# Residue replacements in a minibinder against an RNA polymerase alpha subunit C-terminal domain-containing protein

Target sequence: MKDQKEDCPILQTAISELAVSSEFKNCCQKMGFKTLKEIISMGWVPLTKHEHFNYRWFGELLKFLEANALLDYMPTKPDIFH

Starting minibinder, 66 residues: PREDKIFYRILLAIFRAMEPFSDEQIQEFMDKVVKILLETNLSEKELRKKIKKKFRKFKKEVERNQ

Folding the sequences together gives this model.
């Protein structure tokens, strides 16, 4: 077993250190997010209320999470409506 | 219910299909997708079918309005 209790240190790693695009990092900084954990905690609908939100950025977020097997950490469907 | 990654997988499929589209076109289509999700309690298969139908209509509208 590699790690039973590893709660995805990637989610708490500074976004500036992740293997993501410069545009993604810049957008996160403008929105005030330092880690992916902060983003995931908000859910889709609250994220759309940020001034700098865009779906190209959200798409890169989802692609990164899928590639790292982290997509399950995203909030459930009810959170995206309210 | 379980964490509903089916939902985000549908979104990923949309974003991959819309890579050649402008940010404004993606926003316009995603507004339609949100309405489908708010108005219905469809199964995954029904959601994919309805969104696919909407996407075909959207593509035709984009081509017409070039």
């Amino acid at each position: 077993m590699k790690d039973q209790k590893e709660d995805c240190p990637i989610l708490q790693t500074a976004i500036s250190e992740l293997a993501v695009s410069s545009e993604f990092k810049n957008c996160c900084q403008k929105m005030g997010f330092k880690t992916l954990k902060e983003i995931i905690s908000m859910g889709w609908v609250p994220l759309t209320k940020h001034e700098h939100f865009n779906y190209r950025w959200f798409g890169e977020l989802l692609k990164f999470l899928e590639a790292n097997a982290l997509l399950d950490y995203m909030p459930t469907k009810p959170d995206i409506f309210h | 219910p379980r964490e509903d990654k089916i939902f985000y997988r549908i979104l990923l499929a949309i974003f991959r299909a819309m890579e050649p589209f402008s940010d404004e076109q993606i926003q316009e289509f995603m507004d339609k997708v949100v309405k489908i999700l708010l108005e219905t309690n469809l199964s995954e298969k029904e959601l994919r079918k309805k969104i696919k139908k909407k996407f075909r209509k959207f593509k035709k509208e984009v081509e017409r309005n070039q």

The site on the target, an RNA polymerase alpha subunit C-terminal domain-containing protein, was a largely hydrophobic surface formed by W44, Y55, F58, G59, L62, L71 and M74. Charged R56, K63, E66 and D72 bordered it, along with loop residues P75 and T76.

The binder's first helix covered this surface with F7, Y8, L11, L12 and F15, while its second helix lay against target W44 and Y55. All structures and binding effects described here were computed, and none was measured. Each round began from the template, the best design so far.

## Round 1: E3Q+F15V

E3Q+F15V gave a poorer predicted binder. Binder position 3 made no lasting contact either way. In the first helix, F15 had rested against target Y55, F58, G59 and L62, whereas valine reached only G59, and binder L11 also lost target L62. Valine was probably too short to fill the space above the glycine.

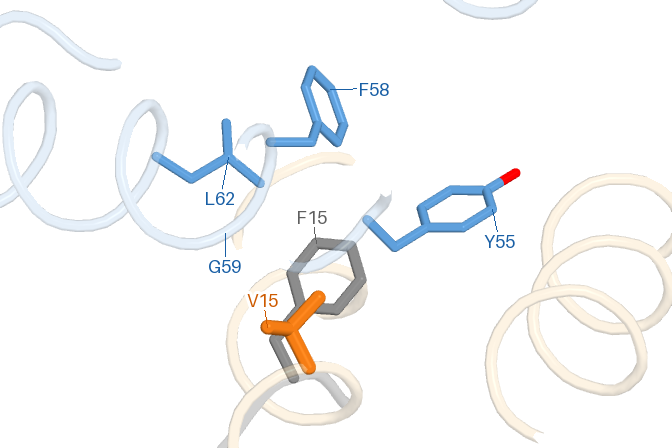
F15V beside target Y55, F58, G59 and L62, with the old side chain gray, the new one orange and target residues blue. The close-ups each come from a single predicted structure, whose polar contacts are dashed; the description keeps to bonds found in a majority of the models.

## Round 2: L12I+F21E+Q27F+M30I

This variant was a far poorer predicted binder than the template. Binder L12 had touched target L62, K63 and E66, Q27 and M30 had met target Y55, and the F21 backbone had hydrogen-bonded to target R56. The variant could not be placed reliably, so the damaging replacement could not be identified.

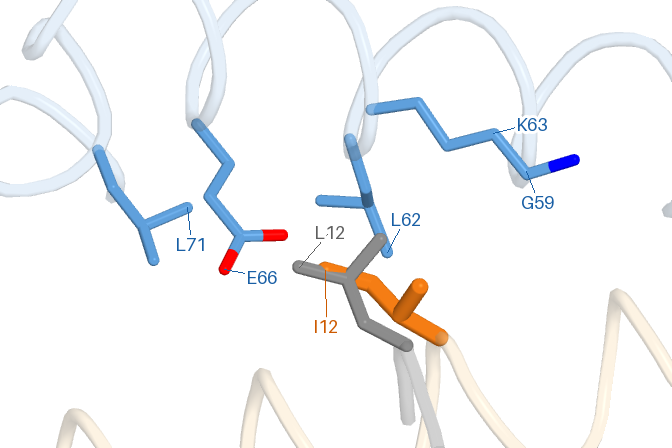
L12I with target L62, K63 and E66.

## Round 3: F21I+D23P+I26H+L37A

These replacements also made a much poorer predicted binder, with no dependable binding geometry. D23P removed the charge that had paired with target R56, and L37A shortened a side chain that had lain against target W44 and F81. Either could have loosened the second helix, as could I26H beside target Y55.

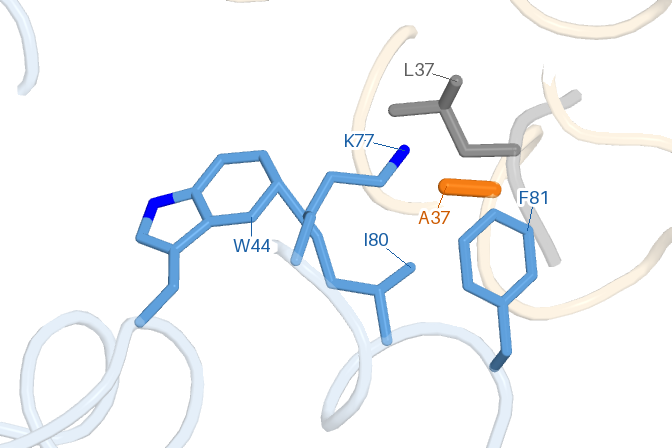
L37A near target W44, I80 and F81.

## Round 4: L11Q+F15Q+F21V+Q27L

The result of these four changes was a far poorer predicted binder whose position on the target was uncertain. Binder L11 and F15 had together covered target W44, Y55, F58, G59 and L62. Glutamine was likely too polar for that surface, although F21V and Q27L may have contributed.

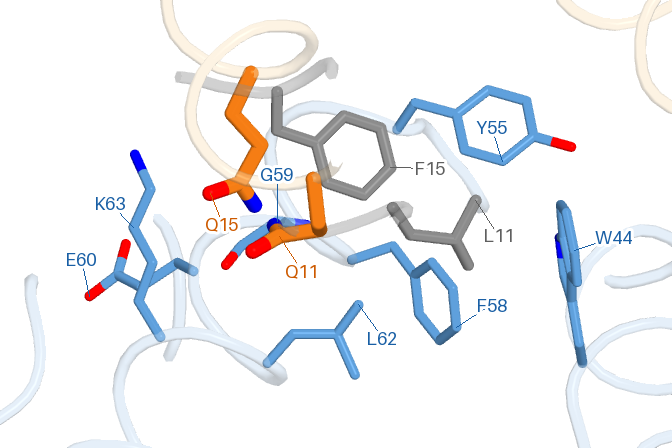
F15Q and L11Q, with the variant superimposed on the earlier design's pose, near target W44, Y55, F58 and L62.

## Round 5: F7K+Y8L+F15L+V34A

This combination was a better predicted binder and became the template. Binder Y8 had touched target L62 and M74 and hydrogen-bonded to the P75 backbone; leucine instead nestled among target W44, L71 and M74. Binder L15 kept target Y55, F58 and G59, unlike the shorter valine. K7 still met target W44, while A34 lost it.

Elsewhere, binder D4 and D31 gained hydrogen bonds to target T76 and Y55, respectively. Trimming bulky side chains may have let the helices settle differently, but no single replacement could be credited.

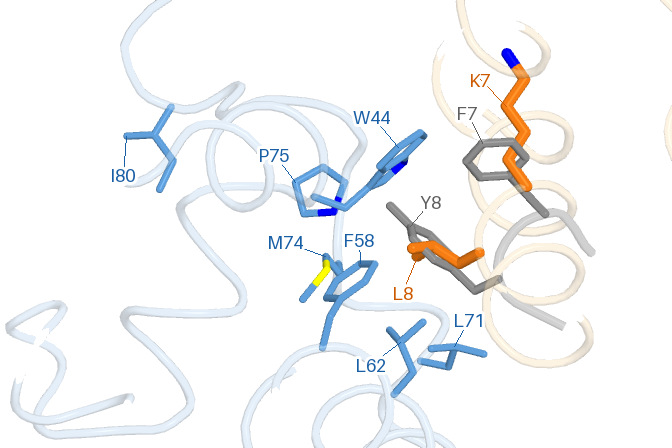
Y8L and F7K with target W44, L62, L71, M74 and P75.

## Round 6: D4L+K5H+L12Y+D31V

Against the new template, this set was a much poorer predicted binder, and no trustworthy complex emerged. D4L and D31V removed the groups that had hydrogen-bonded to target T76 and Y55. Tyrosine at binder position 12 may also have crowded target L62, K63 and E66.

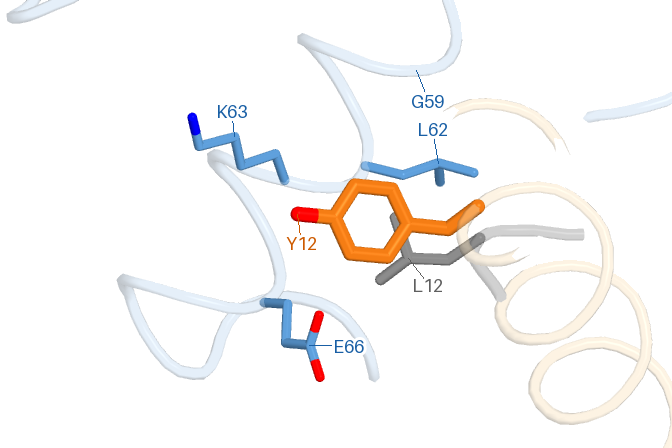
L12Y beside target G59, L62, K63 and E66.

## Round 7: R2L+K5V

R2L+K5V produced a better predicted binder and was carried forward. Binder K5 had leaned on target D72, though without the salt bridge of the starting design. Valine kept that contact and added target L71, and binder A34 now reached target W44. Position 2 had no stable contact before or after, so extra hydrophobic packing by V5 was the likelier explanation, though it was not tested alone.

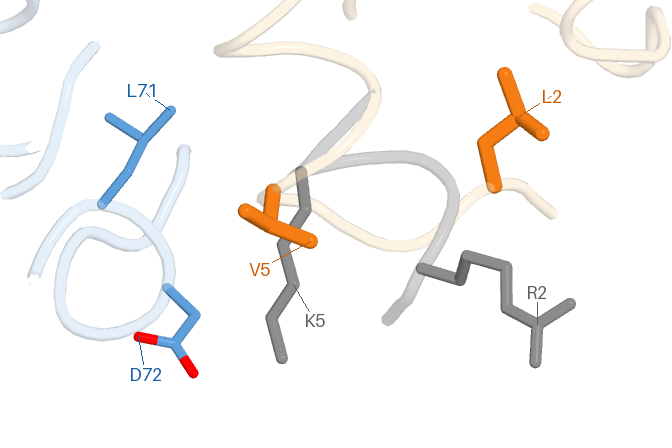
K5V and R2L, shown with target L71 and D72.

## Round 8: A17K+N41D

With A17K+N41D, predicted binding was essentially unchanged, and the template was kept. Neither binder position engaged the target consistently, which probably explained the tolerance. Binder R16 came close to the similarly charged target K63 without an evident net cost.

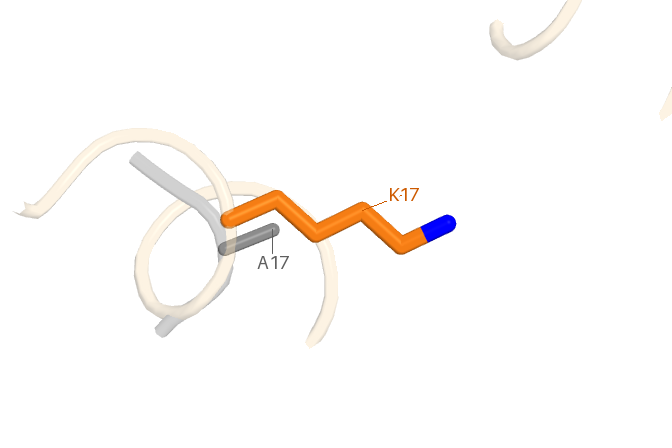
A17K, with no target residue near enough to draw.

## Round 9: L15S+M30G

A far poorer predicted binder came from L15S+M30G. Serine only grazed target Y55 and G59 and lost F58. In the second helix, glycine traded methionine's packing against target Y55 for a backbone hydrogen bond. The loss of nonpolar bulk around that tyrosine was the likely cost, and glycine may also have weakened the helix.

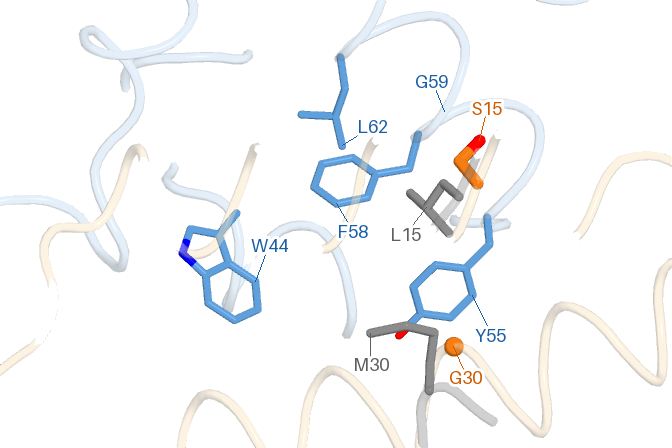
L15S and M30G with target W44, Y55, F58 and G59.

## Round 10: R9L+L15N

R9L+L15N was a poorer predicted binder. L9 sat more firmly against target L71 than arginine had. However, N15 exchanged leucine's packing for a hydrogen bond to the target Y55 backbone, and binder D4 lost part of its hold on target P75 and T76. The new contacts apparently did not repay those losses.

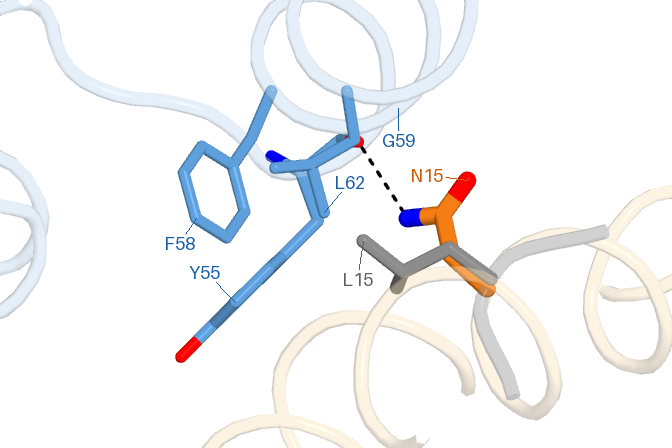
L15N beside target Y55, F58, G59 and L62.

## Round 11: V5I+L15H+E19D+F21Y

Together these changes yielded a much poorer predicted binder. Binder I5 and Y21 preserved the earlier contacts, which pointed toward the other replacements. H15 hydrogen-bonded to the target Y55 backbone and touched G59 but no longer packed against Y55 or F58. D19, shorter than glutamate, lost the salt bridge to target K63 and only brushed R56.

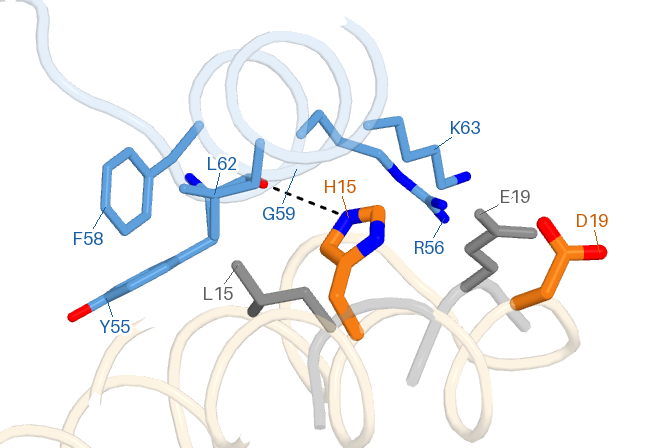
L15H and E19D with target Y55, R56, F58 and K63.

## Round 12: K7M+L11A+L15S+M30G

This design was a far poorer predicted binder, as L15S+M30G had been without the additions. Alanine at binder position 11 further gave up target W44 and F58. M7 gained packing against target W44, evidently too little to offset the hollowed-out middle of the interface.

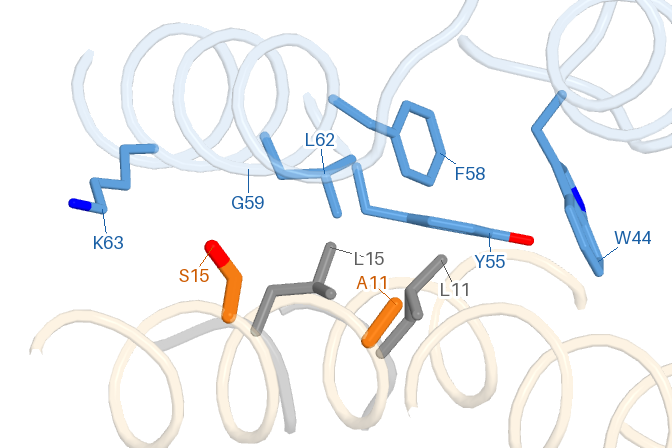
L15S and L11A near target W44, Y55, F58 and L62.

## Round 13: R9K+L12K

The double lysine variant was a poorer predicted binder. The contacts did not explain this: binder K9 packed against target L71, and K12 retained target L62, K63 and E66 while adding a salt bridge to E66. One possibility was the cost of partly burying a positive charge beside target L62 and K63.

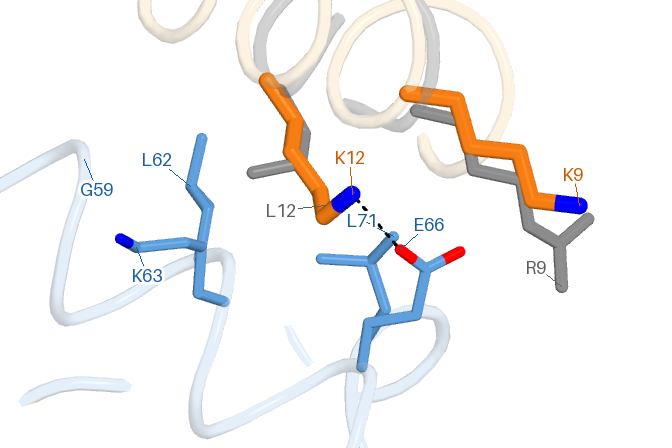
L12K and R9K with target L62, K63, E66 and L71.

## Round 14: R9I+Q27E

R9I+Q27E left the design a poorer predicted binder. Local contacts changed little, with binder I9 skimming target L71 and E27 still against target Y55. However, binder D4 lost its packing and backbone hydrogen bond with target T76, and V5 lost target L71, suggesting that the start of the first helix had loosened.

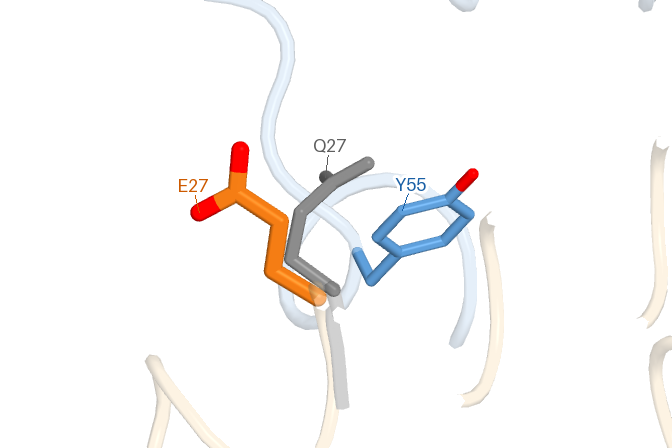
Q27E beside target Y55.

## Round 15: D4E+L11F+S22Q+L38M

These replacements made a poorer predicted binder. Binder Q22 and M38 kept their predecessors' contacts. E4 still bonded to the target T76 backbone but lost the hydrogen bond to its side chain. F11 added target Y55, while binder A34 lost target W44. The longer acid or the bulkier ring may have disturbed the fit.

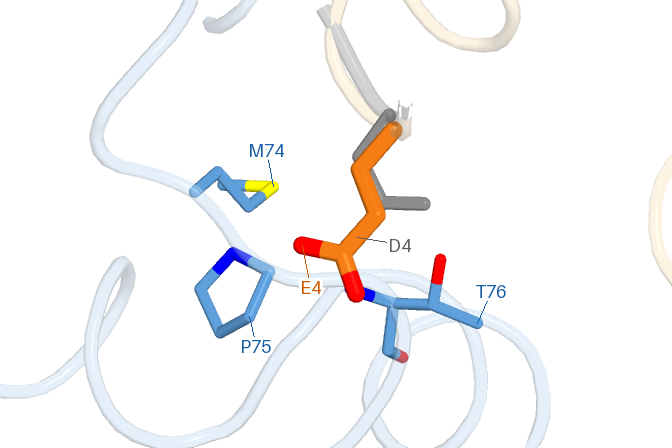
D4E with target M74, P75 and T76.

## Round 16: V5N+L8W+R9M+F21D

This variant was a far poorer predicted binder and had no reliable placement. In the template, V5 had touched target L71 and D72, and L8 had fitted among target W44, L71 and M74. Asparagine may have been too polar and tryptophan too large, but their effects could not be separated from those of R9M and F21D.

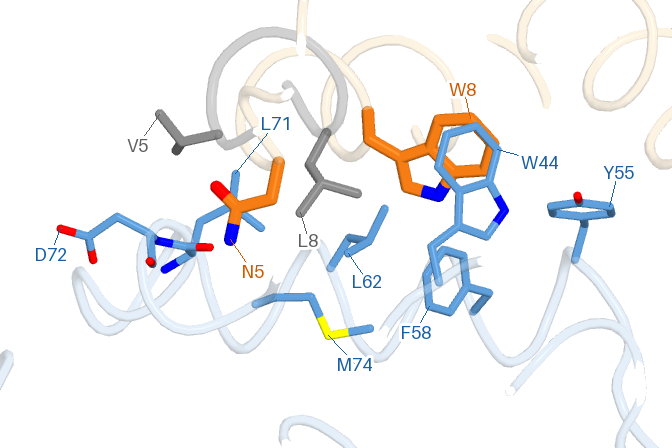
L8W and V5N, with the variant superimposed on the earlier design's pose, near target W44, L71, D72 and M74.

## Final design: R2L+K5V+F7K+Y8L+F15L+V34A

The best design was the round 7 template, which included the round 5 replacements. It was a far better predicted binder than the start, with a confidently modelled interface.

Final sequence: PLEDVIKLRILLAILRAMEPFSDEQIQEFMDKVAKILLETNLSEKELRKKIKKKFRKFKKEVERNQ

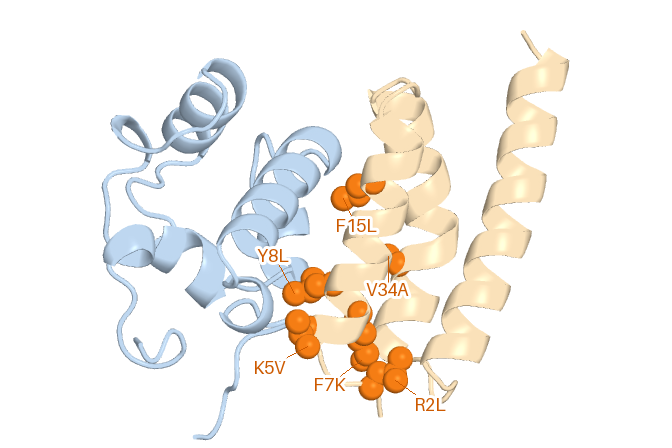
The whole final complex, with the target pale blue, the binder pale orange and side chains that differ from the start as orange spheres.

## What the predictions favored

The predictions favored an aliphatic stripe along the binder's first helix: V5 against target L71, L8 among target W44, L71 and M74, L11 against target W44 and F58, L12 against target L62, and L15 over target Y55, F58 and G59. On the second helix, I26, Q27 and M30 covered target Y55, while A34, L37 and L38 covered target W44.

Acidic side chains suited the rim, where binder D4 hydrogen-bonded to target T76, and binder E19 and D23 paired with target K63 and R56, respectively.

Because replacements always came in groups, what to avoid remained an inference. The most consistent pattern was at binder position 15, where every variant with a small or polar residue was a poorer predicted binder, even when it gained a hydrogen bond. Predictions also disfavored designs that replaced binder L11, L12 or M30, or changed the length of the acids at positions 4 and 19.